# Mutating a minibinder against an HD family hydrolase

The target is an HD family hydrolase from Enterobacterales.

Target sequence: MHSATTIVTFSGKKIDFLNLSINDIDIIDIAKGLSNECRFGGQCESFYSVAQHSVLVSYLTPVHFALEGLLHDATEAYIKDFPSPLKKCMPQYINLEKEIESLIRVKFNISSCKASEVKHADRIMLATEARDLGMEKVLDYPSLRDISPSVIIKVVPMLPKAAFSAFLERFAELIER

Starting binder sequence: MTMEELLDAMETADDEEFERLLRQLVDQVDDADYIRQLERLYEFRKDAGPEERRGIFRFIRYFIREYQRR

Predicted complex (target, then binder):
């Protein structure tokens, strides 16, 4: 019997949000979900995926933390994302998000202590995306006050199939070292 | 041919040779989930451009390594 708390993923896994395990986590499902999820809630000029964002963050993250950078938004493949003010009204969602994040970190052998280098890279990428994707008012955010867009990266959005491939390739690269 | 030899040959194979080698690779896999995922990755590759094909193949190599370690 299907539970009301269950989803079926791209890899064919049946995931029960009330009984999560590490075996529910699959990198192919993460790549698929993130490559079809738009950044900025779809409000920028063209489709730009969380998967592409994650790949670019991994390149801005020091190599020791690059896998954490690639996977920092991986929970969104399973439960999407909501603005922080909305999430504050949903403590059960926040708890679920933390549980999934913990399982991802254990599965891929990432420290439970979040690396500040990833947070810094993510902010640089946000500023870079704002510059390149017509979202310039995002540069006015207080969290970006001392953050400059990357001078090396120019964001050229890719379609879901390309982002899926790029994400999996980067993962394989980082696991191999 | 071993799985590693097949993967090495597939890296530079044209489409016809790639499919032939992939079938040999799949014949050596005895896990239905791995077979299904290899078929999905191959179907993606058929319609992909050169960069996407290289990236997917790099992941296929990792994926077979994981199969071999299980």
């Amino acid at each position: 019997m299907h539970s009301a708390t269950t989803i079926v993923t791209f890899s064919g896994k049946k995931i029960d949000f009330l009984n999560l395990s590490i075996n529910d986590i699959d990198i192919i499902d993460i790549a698929k979900g993130l490559s079809n999820e738009c950044r900025f809630g779809g409000q920028c000029e063209s489709f730009y995926s969380v998967a592409q964002h994650s790949v670019l963050v991994s390149y801005l993250t020091p190599v020791h933390f690059a896998l954490e950078g690639l996977l920092h938004d991986a929970t969104e493949a399973y439960i999407k994302d909501f603005p922080s003010p909305l999430k504050k009204c949903m403590p059960q969602y926040i708890n679920l998000e933390k549980e999934i994040e913990s399982l991802i970190r254990v599965k891929f052998n990432i420290s439970s202590c979040k690396a500040s280098e990833v947070k810094h890279a993510d902010r640089i990428m946000l500023a870079t995306e704002a510059r390149d994707l017509g979202m310039e008012k995002v540069l006015d955010y207080p969290s970006l006050r001392d953050i400059s867009p990357s001078v090396i990266i120019k964001v050229v959005p890719m379609l879901p199939k390309a982002a899926f491939s790029a994400f999996l390739e980067r993962f394989a690269e980082l696991i191999e070292r | 041919m071993t799985m590693e030899e097949l993967l090495d040959a597939m890296e530079t194979a044209d489409d016809e040779e790639f499919e032939r080698l992939l079938r040999q690779l799949v014949d050596q896999v005895d896990d239905a989930d791995y077979i299904r995922q290899l078929e999905r990755l191959y179907e993606f590759r058929k319609d992909a451009g050169p960069e996407e094909r290289r990236g997917i193949f790099r992941f296929i190599r990792y994926f077979i390594r994981e199969y071999q370690r299980r």

All structures here are predicted, and every binding outcome is computed from their interfaces rather than measured.

## 1. What does Q37→N/E52→L/R65→F do to the starting binder?

In binder helix 3, Q37 hydrogen-bonds to the backbone of target S11 and touches S11 and I28. In helix 4, E52 rests against target A162 and S165, and R65 forms a salt bridge with target E176. The candidate ranks far worse than the parent, the best design so far, which therefore stays. The model cannot place it reliably. Lost polar contacts may matter, but the mutations cannot be judged separately here.

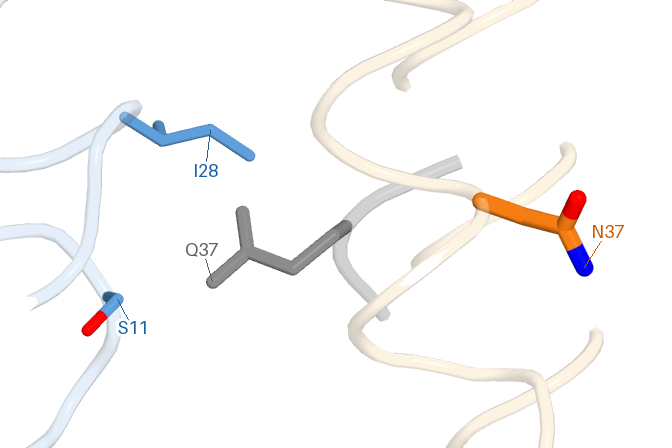
Q37→N overlaid on the parent's pose near target S11 and I28, with the old side chain gray, the new one orange and target residues blue. The close-ups each come from a single predicted structure, whose polar contacts are dashed; only those that persist from model to model count as bonds in the text.

## 2. How does L41→Y fare?

Binder L41, in helix 3, only grazes target F164 and L168. Predicted affinity falls. No dependable pose emerges, but a larger ring with a polar hydroxyl may fit poorly beside these nonpolar side chains.

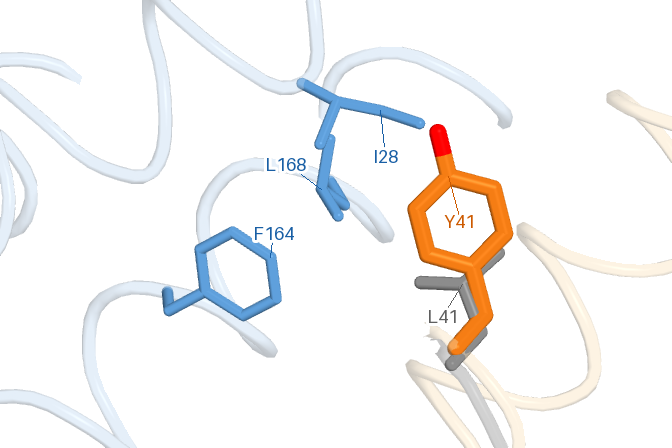
L41→Y overlaid on the parent's pose near target I28, F164 and L168.

## 3. What happens with G55→V?

Binder G55, in helix 4, makes faint contact with target S165 and E169. The mutation is predicted to destabilize the complex greatly. The binding geometry becomes uncertain. Having no side chain, glycine probably lets the helices approach closely, where branched valine would hold them apart.

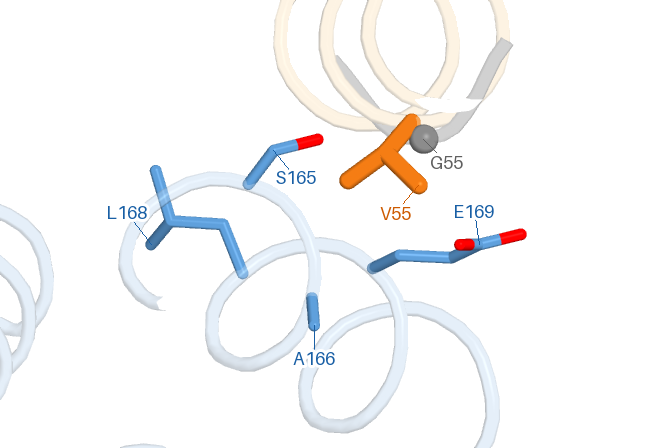
G55→V overlaid on the parent's pose near target S165, A166, L168 and E169.

## 4. What does E52→L do alone?

Binder E52 lies against target A162 and S165, and its backbone hydrogen-bonds to S165. This candidate is far less likely to bind, by the model, and has no trustworthy pose. Leucine could in principle keep a backbone bond, so glutamate's shape or charge seems to matter. This mutation alone could account for the first candidate's result.

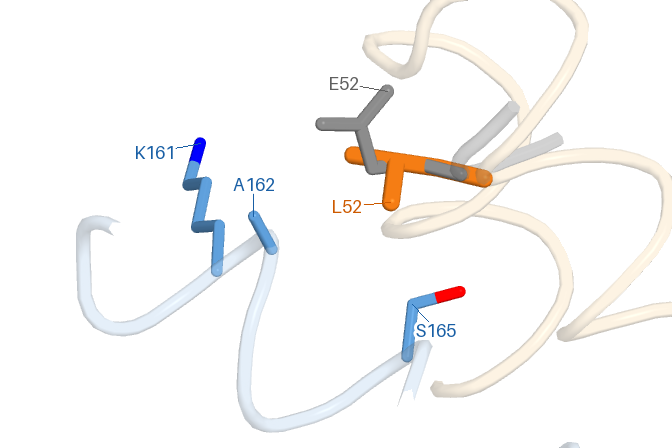
E52→L beside target K161, A162 and S165.

## 5. How does the complex respond to F59→V?

Binder F59, in helix 4, nestles among target I27, I28, L168 and F171. The modelled interface deteriorates sharply. No reliable pose remains to inspect, but valine is probably too small to span this hydrophobic patch.

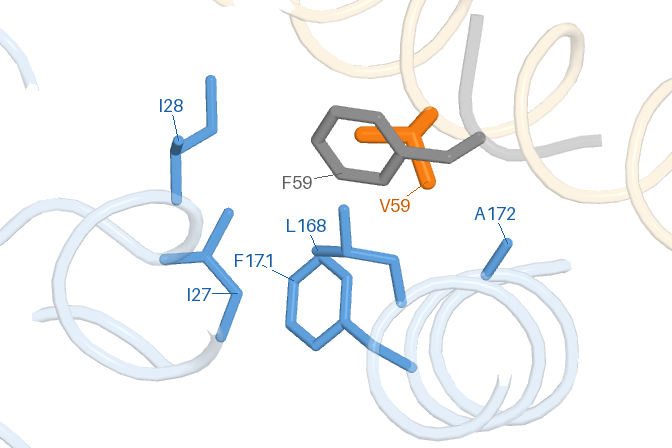
F59→V with target I27, I28, L168, F171 and A172.

## 6. What comes of E51→D/E52→N/R58→H?

All lie in binder helix 4. E51 brushes target S165, E52 contacts A162 and S165, and R58 lies along target E169 and E173. The candidate ranks far worse, and its placement is uncertain. Position 52 is again involved, and histidine gives up most of the positive charge beside the target's glutamates, but neither can be singled out.

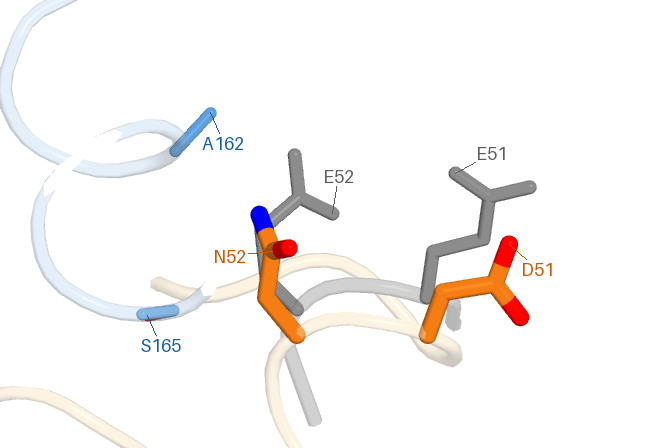
E52→N and E51→D beside target A162 and S165.

## 7. Does R53→Q make a difference?

Binder R53, in helix 4, has no lasting contact with the target. Predicted affinity is essentially unchanged, and the parent is kept. Glutamine makes no consistent contact either, which suggests that this position contributes little to the interface.

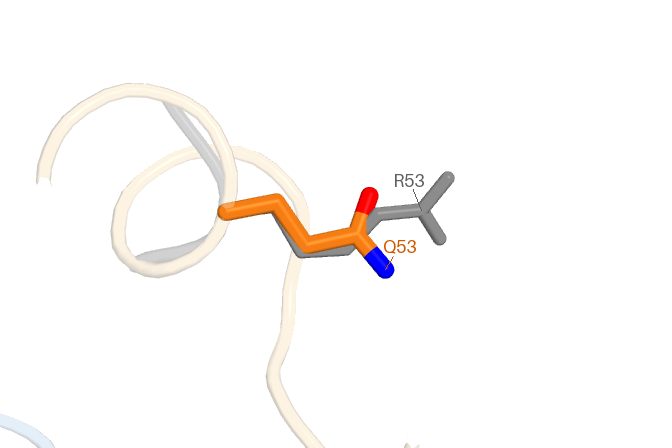
R53→Q, with no target residue near enough to be drawn.

## 8. Where does E52→D leave the design?

This mutation keeps the charge of binder E52 but shortens the side chain lying against target A162 and S165. Predicted affinity falls steeply, and the model finds no convincing pose. Since both aspartate and leucine fare badly, the position seems to need glutamate's reach and polar end together.

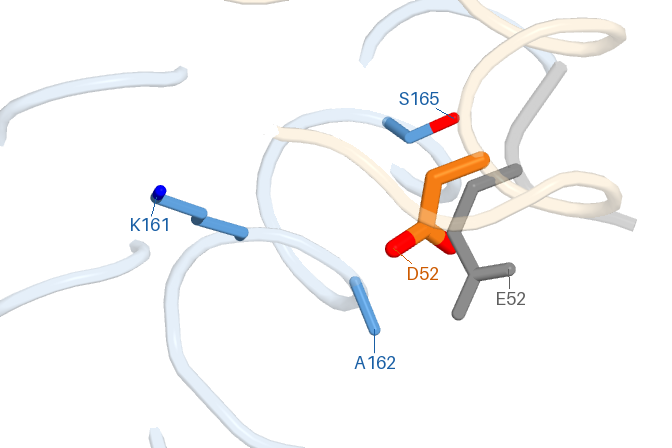
E52→D beside target K161, A162 and S165.

## 9. What is the effect of Q37→M/I56→L/R58→N?

Binder Q37 hydrogen-bonds to the target's S11 backbone. In helix 4, I56 touches target F164 and S165, and R58 meets E169 and E173. By the model, this candidate is less likely to bind. Its pose is unresolved. Methionine lacks glutamine's amide and asparagine lacks arginine's charge, but each mutation's share is unknown.

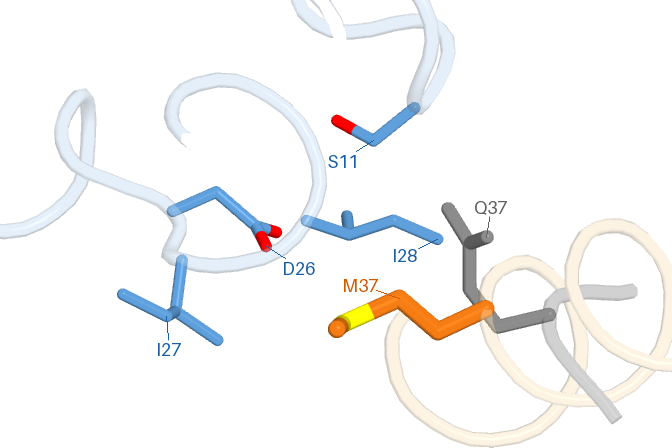
Q37→M near target S11, D26, I27 and I28.

## 10. How does F59→W compare with the parent?

Binder F59 sits in the patch formed by target I27, I28, L168 and F171. With tryptophan, the candidate ranks far worse and cannot be positioned with confidence. A smaller and a larger hydrophobic residue both fare badly, suggesting that the site closely matches phenylalanine's size and shape.

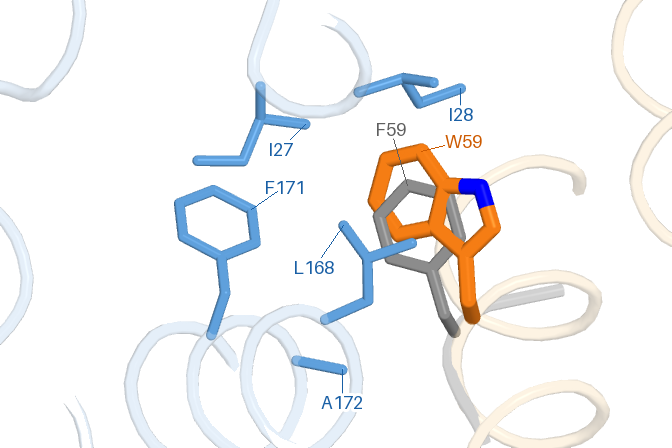
F59→W overlaid on the parent's pose among target I27, I28, L168, F171 and A172.

## 11. What follows from F44→Y?

Binder F44, in helix 3, leans on target K161, F164 and S165. The mutation is predicted to destabilize the complex. With no firm pose, the cause is unclear, though the added hydroxyl may be crowded or buried without a partner.

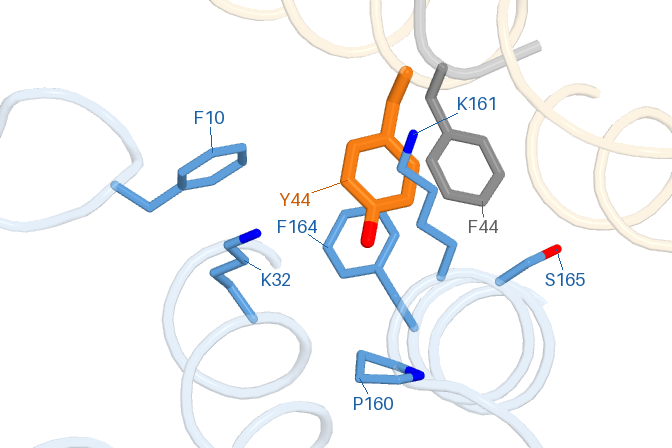
F44→Y near target F10, K161, F164 and S165.

## 12. What does F63→A change?

Binder F63, in helix 4, contacts target I28. The modelled interface improves, and this candidate becomes the parent.

Alanine itself has no persistent target contact, and the gains appear in helix 3. Binder D33 forms a salt bridge with target K13, and Q37 now touches and hydrogen-bonds to target D26. Q37 stops packing against target S11, as does F44 against target S165. Removing the ring may let the binder settle into a more favorable position.

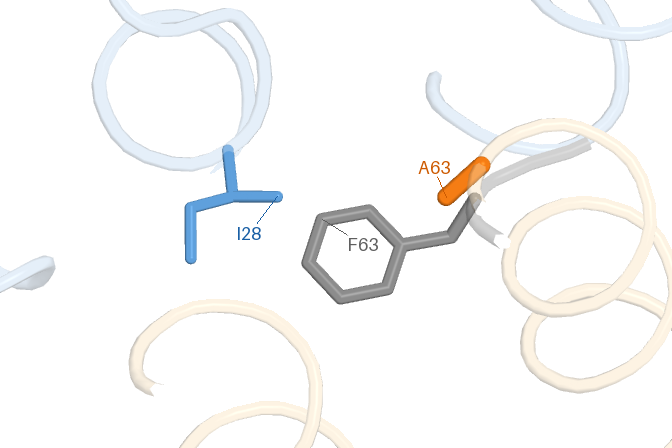
F63→A beside target I28.

## 13. How does D47→Q affect the new parent?

Binder D47, in helix 3, only skims target K161. Predicted affinity falls. The new residue makes a backbone hydrogen bond to K161, so the contacts do not explain the decline. Losing a negative charge near the lysine is one possible cause.

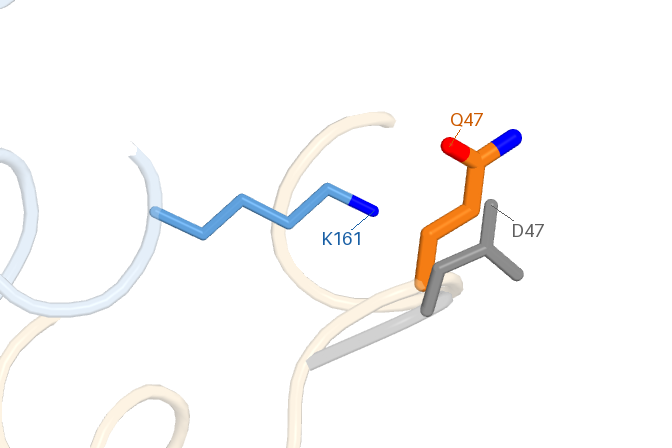
D47→Q beside target K161.

## 14. And what about D47→F?

The same binder aspartate, lightly touching target K161, becomes an aromatic residue. The candidate ranks far worse, with no credible pose. Both replacements remove the charge, and the bulky nonpolar ring may be a further mismatch, so a small acidic residue seems to suit this spot.

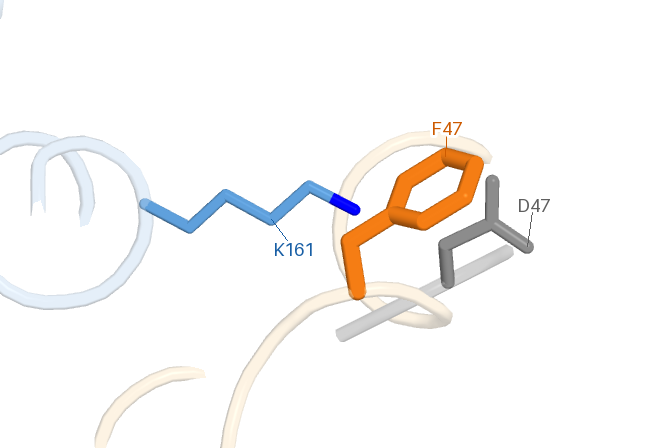
D47→F overlaid on the parent's pose beside target K161.

## 15. What results from I56→V?

Binder I56 rests on target F164 and S165, and valine is one carbon smaller. The mutation is predicted to stabilize the complex and is carried forward with F63→A.

V56 contacts target S165 and hydrogen-bonds to it through the binder backbone. Binder F44 regains its contact with S165, and D47 adds a backbone hydrogen bond to target K161. The smaller side chain plausibly lets the binder sit closer to this target helix.

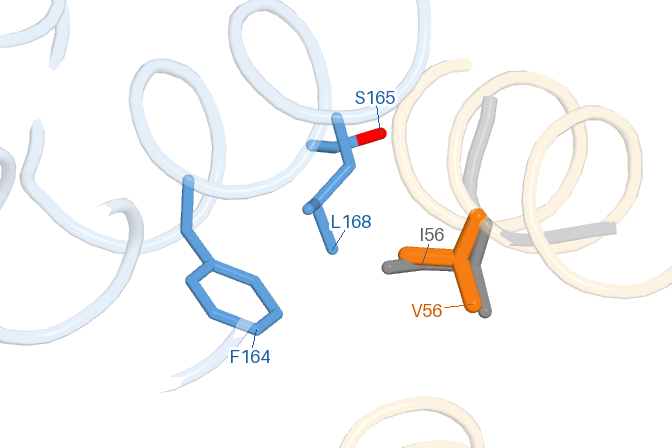
I56→V near target F164, S165 and L168.

## 16. How does Q37→R play out?

In the current parent, binder Q37 hydrogen-bonds to target D26 and touches D26 and I28. The candidate is less likely to bind, by the model.

Arginine forms a salt bridge with D26 and keeps the I28 contact, while binder R54 pairs with target E169. However, binder D47 loses its backbone bond to target K161. The longer side chain may shift the binder unfavorably, though the contacts do not settle this.

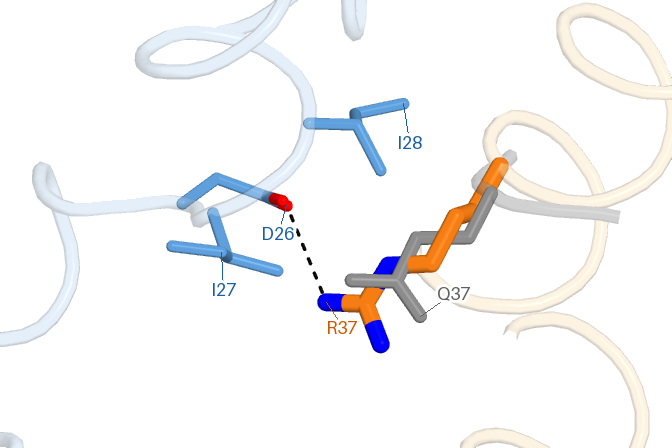
Q37→R near target D26, I27 and I28.

## 17. What does R40→K/R58→K/Y62→L bring?

Binder R40, in helix 3, hydrogen-bonds to the backbone of target F10 and touches F10 and I28. In helix 4, R58 lies against target E169 and E173, and Y62 against target F171, A172, I175 and E176. Predicted affinity rises, and all three mutations join the parent.

K40 preserves the arginine's contacts, and K58 adds a salt bridge with E173. L62 keeps the nonpolar contacts but no longer reaches E176. The new charge pair or a neater hydrophobic fit could be responsible, but no candidate separates them.

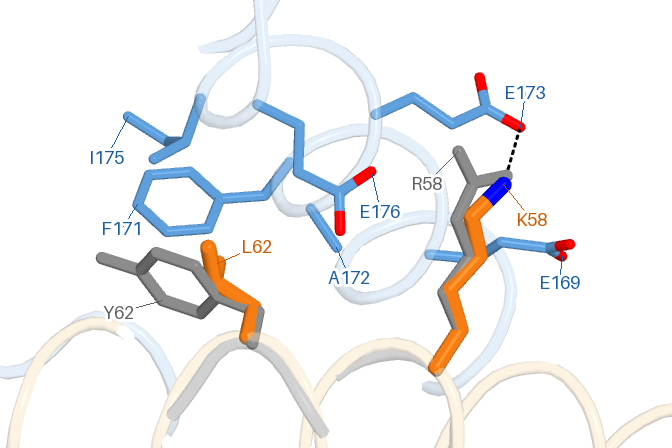
Y62→L and R58→K beside target E169, F171, A172, E173, I175 and E176.

## 18. How does Q37→R/E43→D/L62→W perform?

Binder Q37 contacts target D26 and I28, E43 in helix 3 has no regular target partner, and L62 covers target F171, A172 and I175. The modelled interface deteriorates greatly, so the parent stays.

R37 again pairs with target D26, but also approaches the like-charged target K13. D43 stays clear of the target. W62 loses the A172 contact and binder K40 loses target I28, although binder K58 gains a salt bridge with target E169. Repulsion and bulk may both contribute. Only Q37→R has been tried alone, and it ranks worse there too.

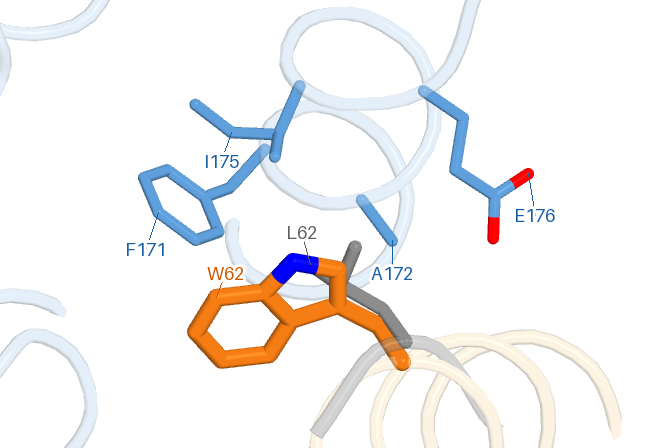
L62→W near target F171, A172, I175 and E176.

## Which design ranks best, and what does this target want?

Candidate 17 is the best overall, carrying R40→K/I56→V/R58→K/Y62→L/F63→A. It ranks far better than the starting binder and has a confidently predicted interface.

Final binder sequence: MTMEELLDAMETADDEEFERLLRQLVDQVDDADYIRQLEKLYEFRKDAGPEERRGVFKFIRLAIREYQRR

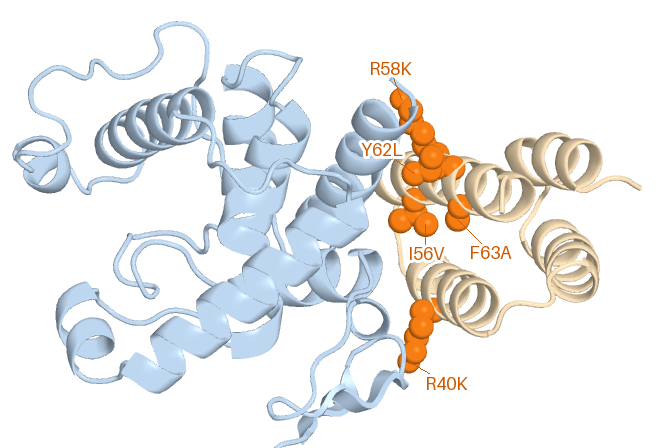
The final complex, with the target pale blue, the binder pale orange and the side chains that differ from the start as orange spheres.

The predictions favor a closely fitted hydrophobic center on binder helices 3 and 4. Phenylalanine at 59 meets target I27, I28, L168 and F171, leucine at 41 meets I28 and F164, and phenylalanine at 44 lies against K161 and F164. Leucine at 62 covers target F171, A172 and I175, though its own contribution is not isolated. Small residues are preferred nearby: glycine at 55, valine at 56 and alanine at 63.

Around that center, the model favors glutamate at binder position 52 against target S165, aspartate at 47 near K161, and glutamine at 37 bonded to D26. The best design also pairs binder D33, K58 and R65 with target K13, E173 and E176, respectively, while binder K40 bonds to the target's F10 backbone.

The predictions argue against extra bulk at binder positions 41, 44 and 55, resizing F59, replacing E52 or D47, and arginine at 37, where an added salt bridge does not bring a better rank.